# An antibody Fv against a Eubacteriales glycosyltransferase

## The starting interface

The starting design was an antibody Fv set against a helix, loop and strand of a glycosyltransferase from Eubacteriales, possibly a single domain of that enzyme. Every structure and binding outcome here was computed, and nothing was measured.

Target: MNKEIAMIIDIPFNTPTNPFWPGFEHASEYDNSRKNSQTKKWIDYRIDIFMKYTALSLINQTNQNFKCVVRYTKETEDLILDALSKYKNIPNNIIFTSDGDKYIEDAITDYKYIYHIRIDSDNMFSKDFIENLYQ

Starting design: VH: DVKLQESGGGSVKLGGSLKLSCVVSGFTISDYWMSWVRQTPEKRLELVAVINDDGSETYYPDNVKGRFTISRDNAENTLYLQMSSLKSEDTALYYCARGLGLRFDLGYWGQGTSVTVSS VL: DIQLTQSPASLAVSLGQRATISCRASQSLNPTSSLLIHWYQHKPGQPPKLLIKYLSRLVSGVPARFSGSGSGTDFTLNIHPVEEEDTATYYCQHVQYFLATFGGGTKLEIK

Predicted complex (target, then binder):
Amino acid sequence: MNKEIAMIIDIPFNTPTNPFWPGFEHASEYDNSRKNSQTKKWIDYRIDIFMKYTALSLINQTNQNFKCVVRYTKETEDLILDALSKYKNIPNNIIFTSDGDKYIEDAITDYKYIYHIRIDSDNMFSKDFIENLYQ
Amino acid sequence: DVKLQESGGGSVKLGGSLKLSCVVSGFTISDYWMSWVRQTPEKRLELVAVINDDGSETYYPDNVKGRFTISRDNAENTLYLQMSSLKSEDTALYYCARGLGLRFDLGYWGQGTSVTVSS
Amino acid sequence: DIQLTQSPASLAVSLGQRATISCRASQSLNPTSSLLIHWYQHKPGQPPKLLIKYLSRLVSGVPARFSGSGSGTDFTLNIHPVEEEDTATYYCQHVQYFLATFGGGTKLEIK
């Protein structure tokens, strides 16, 4: 039996916002702010911000029928997982992954309609945000 | 050439104290978090202390908290474990360890130093 | 707190066959937390050796006959084909709150 609506919240954490520039290892002109997003210091700080504000606002949604995918670069996986070791009880509907396309493909299987919303990792949402998307 | 060498183990009475040392070489200890892990006579592995790179943060499981103190001397490339109020369950082989990555993928271990707590 | 229960406590496997070692978490782990599983091999007289980190990534120098997988509550170390040098005790580890919890261990013997 097919499910009706797959609600996907897609959050780039430290992945490139314009990825066609870094397609080769010789793309040497990265902005310092992009290099910083691959460092332990930045990741530790930004994981704290995400968990304190964005994740909390998603945990407090009146409608929990959504999957949140937080995308990180494969090269920083050890740093991301290490930063997350501070936190207990990350809800099942919030997933950090280096392969967000595969996770989303699996999560939307057998759904009739797909809502795919891309948002930033430092946003906060009203408690009705998800509920209003269903209307 | 990463090497870790524990010392300071021995026999000690119930309620006694003992200080373990771990001298490291082949890496700059101030760049890494360090851990103490013990193996009990029942062959269980237990993490007993963790210290961050500059020594400002330490972590202990409940069964040793308040009795064990991890510390580091980065200038001497040495890690310490001060154990006090020792109990029979503290009898174990004590290892110092470092991760391959940052903290808990423990790829580098010493040979261990034995601690026996007897009545 | 997460408890890890390993099974079996010991097993004997014929040379060249498959050994399967189970690690069960006391609570279901979300897919991200499931990546915080490591596996160690421990032979008497030697320190523990890290085999697999972050669920399924082989440590450099570890033979490809070792593999790790799992999700939720159930995690598995597989050894295929088993060789005589694999006689050891194997431990799973989960990391949470800057601390680590080890399973009780599984002793593998080669017949």

Numbering runs sequentially along each chain rather than following an antibody scheme. Binder residues are marked VH or VL, and unmarked residues belong to the target.

On the helix, VH Arg103 formed a salt bridge with Asp82, and VL Arg57 did so with Glu77 and Asp78. VL Leu35, VL Leu36 and VL Tyr54 gathered around Leu81. VL Tyr97 and VL Phe98 lay where the helix ended, while VL Asn30 and VL Thr32 hydrogen-bonded to the backbone of the loop and strand beyond. This design was the first running best.

## The VL loops

The first candidate combined VL Gln27→Arg, VL Thr32→Asn and VL Gln96→Leu, and was predicted to perform worse against the target than the running best. VL positions 27 and 96 only grazed the target before and after. VL Asn32 kept the contacts with Phe96 and added Leu84, but VL Asn30 lost its backbone bonds to Pro91 and Ile94. That may have mattered, though no single substitution could be blamed.

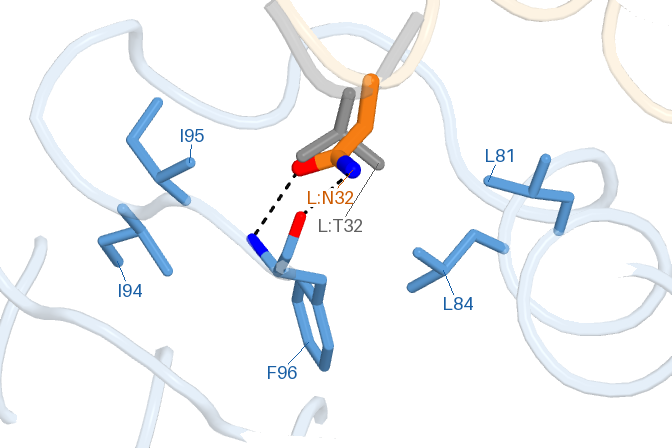
VL Thr32→Asn near Leu84, Ile95 and Phe96, with the old side chain gray, the new one orange and target residues blue. Only one of the repeated predictions is pictured each time, with dashes for its possible hydrogen bonds; the text counts only contacts that most of the models share.

Per the model, binding after VL Tyr97→Gly moved neither up nor down, so the running best stayed. Packing against Lys86, Tyr87 and Lys88 vanished, but the backbone-to-backbone hydrogen bond with Ser85 survived, and VH Arg103 reached Ser85 and Lys86. The ring appeared dispensable.

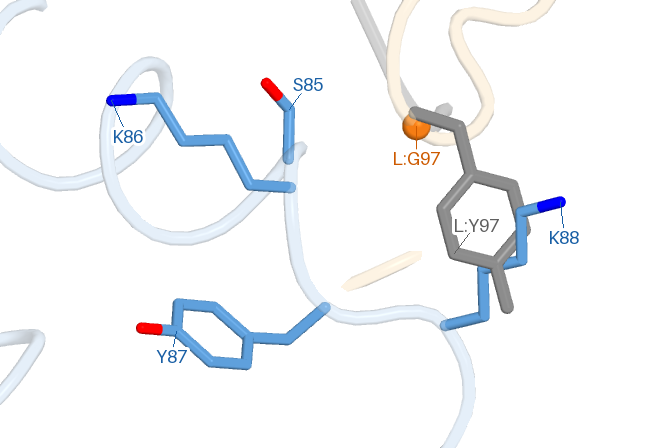
VL Tyr97→Gly beside Ser85, Lys86, Tyr87 and Lys88.

The model said that VL Leu36→Phe, VL Arg57→His and VL Tyr97→Leu together greatly weakened the interface. No reliable pose emerged, so the new contacts were unknown. Phenylalanine could have crowded Leu81, and histidine, being mostly neutral, would poorly replace the salt bridges to Glu77 and Asp78.

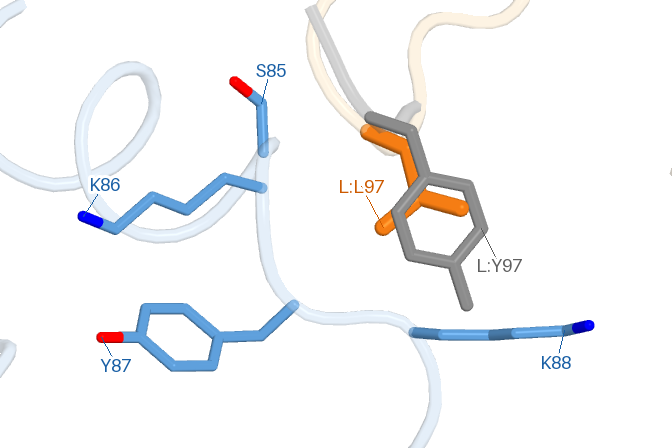
VL Tyr97→Leu with Ser85, Lys86, Tyr87 and Lys88.

The VL Phe98→Asp variant, set against the running best, was an equivalent binder in the prediction and was not retained. The ring had rested on Lys86, whereas aspartate hardly reached it and formed no salt bridge. VH Arg103 again picked up Ser85 and Lys86, perhaps compensating.

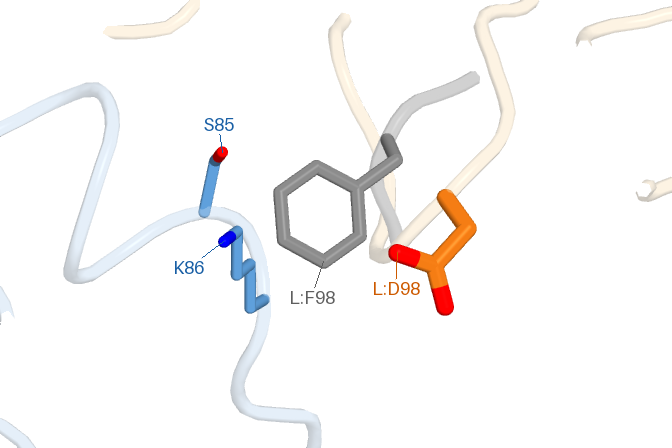
VL Phe98→Asp next to Ser85 and Lys86.

With VL Thr32→Leu, the binder was expected to bind less strongly, and the model could not place it with confidence. Threonine had packed against Phe96 and hydrogen-bonded to its backbone. Leucine is larger and lacks a hydroxyl, so it plausibly fitted this strand edge poorly.

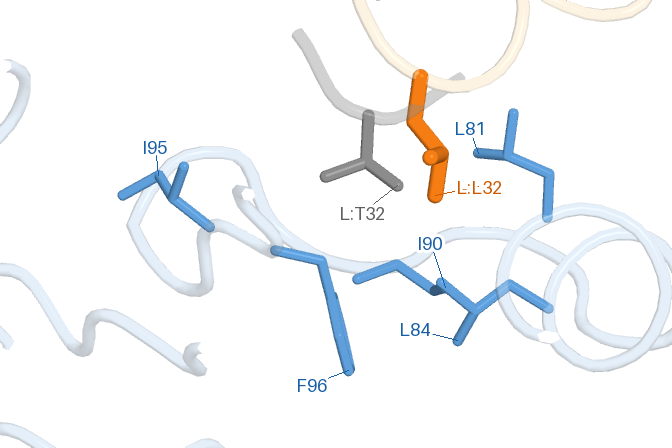
VL Thr32→Leu among Leu81, Leu84, Ile90 and Phe96.

## The helix and its adjoining loop

Against the target, the VH Arg103→Pro variant was predicted to perform far worse than the running best, with no dependable pose. Proline could not reproduce the salt bridge to Asp82. It also restricts the backbone and has no amide hydrogen to donate, which may have distorted this CDR3 loop.

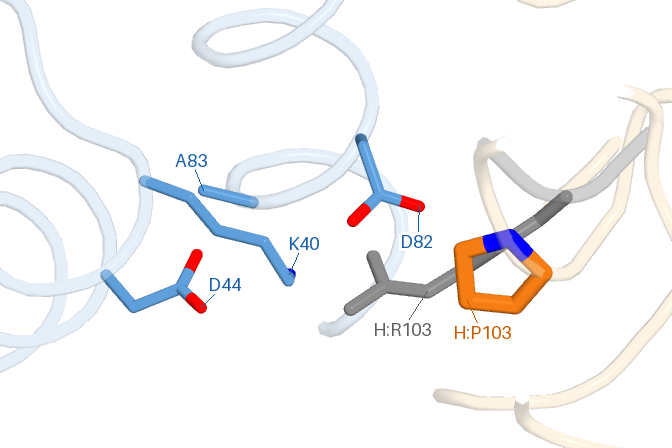
VH Arg103→Pro near Lys40, Asp44 and Asp82.

After VL Asn30→Ser, VL Tyr97→Gly and VL Phe98→Asn, modelled binding moved upward, and all three entered the running best. VL Ser30 kept only the bond to the Ile90 backbone, VL Gly97 still held Ser85, and VL Asn98 just brushed Lys86. VH Arg103 gained Ser85 and Lys86 and lost its close approach to the like-charged Lys40. VL Pro31 gained Asn92, while VL Thr32 left Phe96. Smaller side chains may have let the Fv settle differently, but the glycine alone had been neutral, and neither partner substitution was isolated.

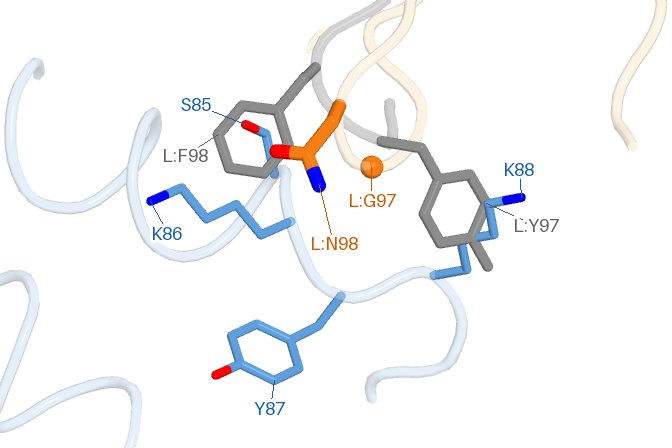
VL Tyr97→Gly and VL Phe98→Asn along Ser85, Lys86, Tyr87 and Lys88.

The model said that VL Arg57→Lys strengthened the interface, and it was carried forward. Lysine preserved both salt bridges, to Glu77 and Asp78, while VH Leu102 gained packing against Lys40 and Leu79. The more compact charged group may have allowed a closer fit along the helix.

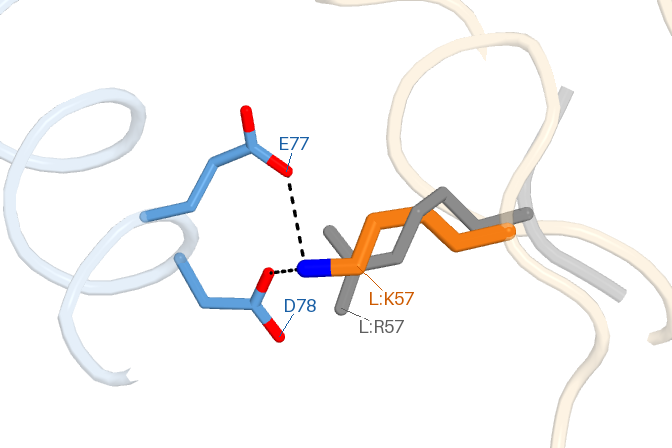
VL Arg57→Lys facing Glu77 and Asp78.

## Around Asp82 and Asp78

The variant with VH Arg103→Gln, VL Pro31→Gln and VL Val95→Ser, set against the running best, was a far weaker predicted binder. VH Gln103 hydrogen-bonded to Asp82 and Ser85 but lost the salt bridge and packing. VL Gln31 exchanged packing on Asn92 and Ile95 for a bond from its backbone to Asn92, and VL Ser95 scarcely met Ser85. Lost packing at all three sites was a plausible joint cause.

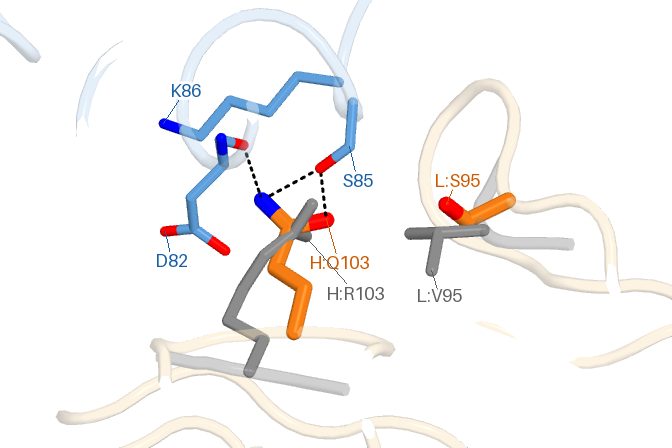
VH Arg103→Gln and VL Val95→Ser around Asp82, Ser85 and Lys86.

With VH Leu102→Met, VH Arg103→Tyr and VL Tyr54→Phe, the binder was expected to bind about as strongly, and the running best was unchanged. VH Met102 kept Lys40 but gave up Asp78 and Leu79. VH Tyr103 packed against Asp82 and Lys86, and both new VH residues bonded to Asp82 through their backbones. VL Phe54 held Asp78 and Leu81 and added Asp82. In this combination, the salt bridge to Asp82 was evidently replaceable.

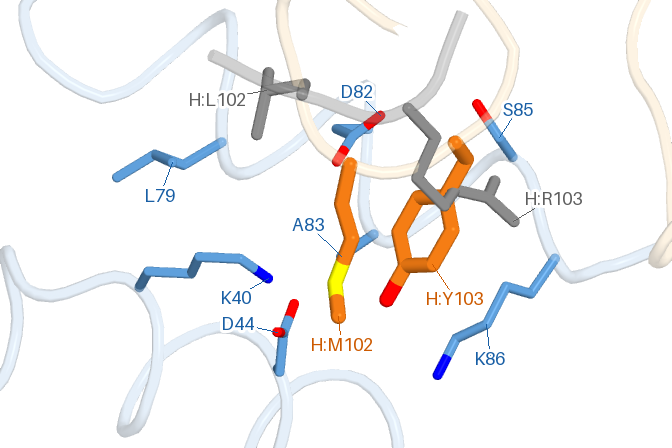
VH Arg103→Tyr and VH Leu102→Met near Lys40, Leu79, Asp82 and Lys86.

Against the target, the VL Tyr54→Gln variant performed worse than the running best in the model. Glutamine still touched Leu81 and traded packing on Asp78 for a hydrogen bond, while VH Leu102 lost Lys40 and Leu79. Since phenylalanine had been tolerated alongside other changes, the flat ring probably mattered more than a polar tip.

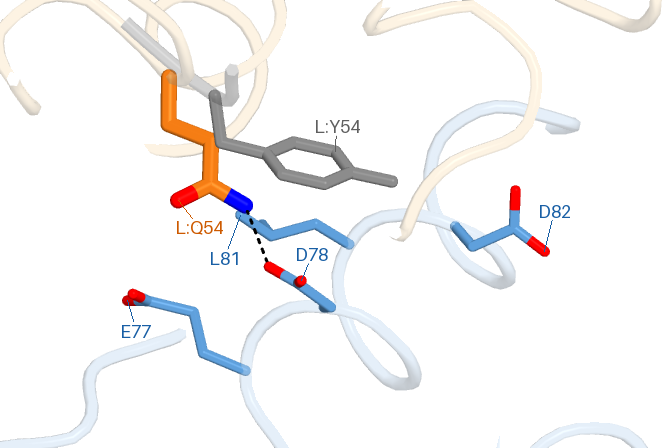
VL Tyr54→Gln beside Glu77, Asp78, Leu81 and Asp82.

## The strand edge and the helix face

Per the model, VL Thr32→Gln moved binding downward. In the running best, threonine packed against Leu84 and Ile90. Glutamine left both, instead packing on Phe96 and bonding to its backbone. Every replacement tried here was larger than threonine, suggesting limited room.

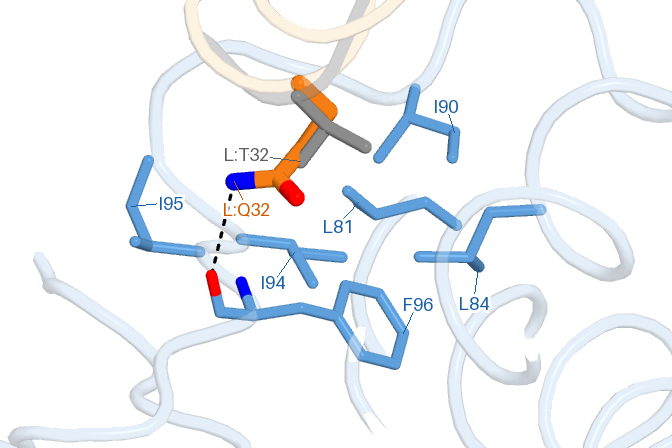
VL Thr32→Gln among Leu84, Ile90, Ile95 and Phe96.

The model said that the framework substitution VL Lys53→Phe weakened the interface. Lysine had formed a salt bridge with Asp78, which phenylalanine only skimmed, and VH Leu102 lost Lys40. The acidic patch apparently favored a charged partner here, even outside the CDRs.

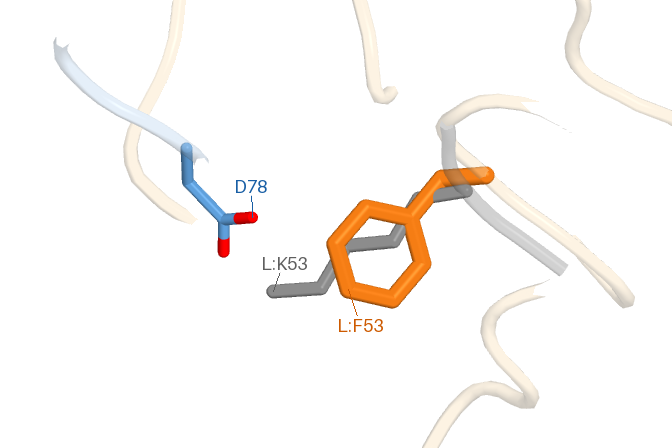
VL Lys53→Phe opposite Asp78.

The VH Arg103→Lys variant was a far stronger predicted binder than the running best and replaced it. Lysine kept the packing on Asp82 and the bonds to the Asp82 backbone and Ser85, and added a bond from its own backbone to Asp82. The salt bridge and Lys86 contact disappeared, while VL Thr32 regained Phe96 and VL Ser30 bonded to Ile90. A slimmer tip may have fitted better, but the contacts did not fully explain so large a gain: glutamine and tyrosine had made that new backbone bond too.

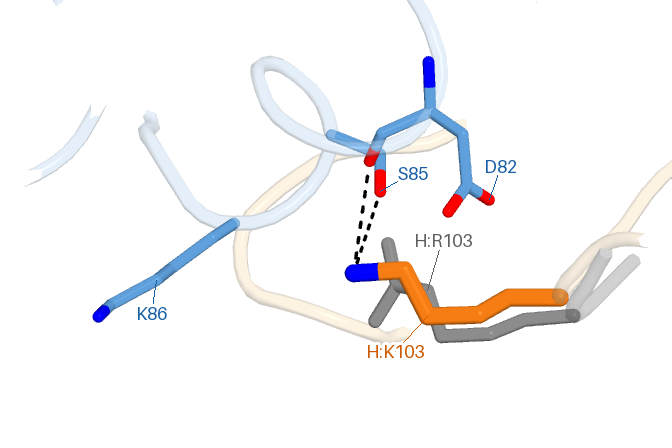
VH Arg103→Lys with Asp82, Ser85 and Lys86.

With VH Lys103→Arg, VL Ser30→Lys and VL Leu35→Pro, the binder was expected to bind far less strongly, and no trustworthy pose was found. The reversal undid a favorable substitution, but arginine had supported a pose before, so the VL changes probably contributed. Lysine could have crowded Ile90 and Asn92, and proline could have bent the loop that met Leu81.

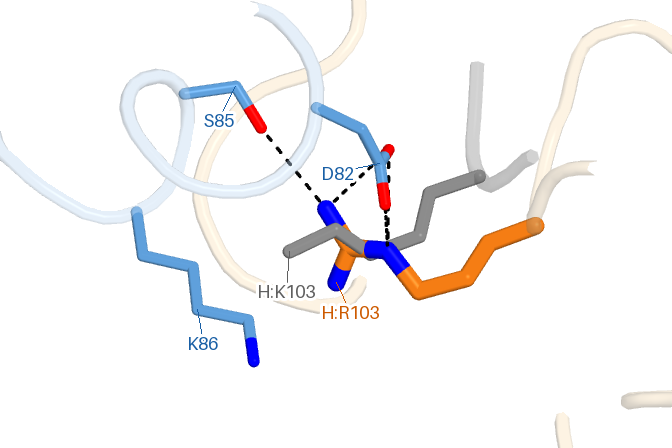
VH Lys103→Arg by Asp82, Ser85 and Lys86.

## What the target wants from a binder

The best design overall carried VL Asn30→Ser, VL Arg57→Lys, VL Tyr97→Gly, VL Phe98→Asn and VH Arg103→Lys. It was predicted to bind far better than the start, with a confidently modelled interface.

Final design: VH: DVKLQESGGGSVKLGGSLKLSCVVSGFTISDYWMSWVRQTPEKRLELVAVINDDGSETYYPDNVKGRFTISRDNAENTLYLQMSSLKSEDTALYYCARGLGLKFDLGYWGQGTSVTVSS VL: DIQLTQSPASLAVSLGQRATISCRASQSLSPTSSLLIHWYQHKPGQPPKLLIKYLSKLVSGVPARFSGSGSGTDFTLNIHPVEEEDTATYYCQHVQGNLATFGGGTKLEIK

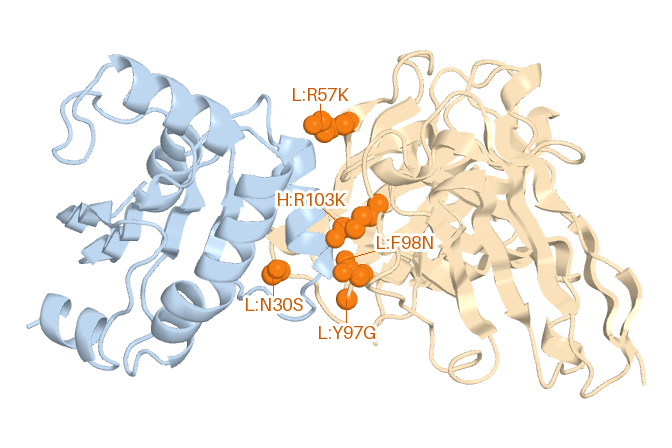
The whole final complex, with the target pale blue, the binder pale orange and side chains that differ from the start as orange spheres.

The predictions favored an interface built on the helix from Glu77 to Lys86. Its acidic start suited lysines at VL 53 and VL 57. Leu81 was covered by leucines at VL 35 and VL 36 and an aromatic ring at VL 54. Around Asp82, the favored pair was VH Leu102 and VH Lys103, the latter providing packing and hydrogen bonds rather than a salt bridge.

Beyond the helix, the predictions favored modest side chains. VL Gly97 and VL Asn98 held Ser85 through their backbones, with no need for rings, while VL Ser30 and VL Thr32 bonded to the backbone of Ile90 and Phe96. They argued against enlarging VL 32, swapping the VL 54 ring for glutamine, removing the positive charge at VL 53, or placing proline at VH 103.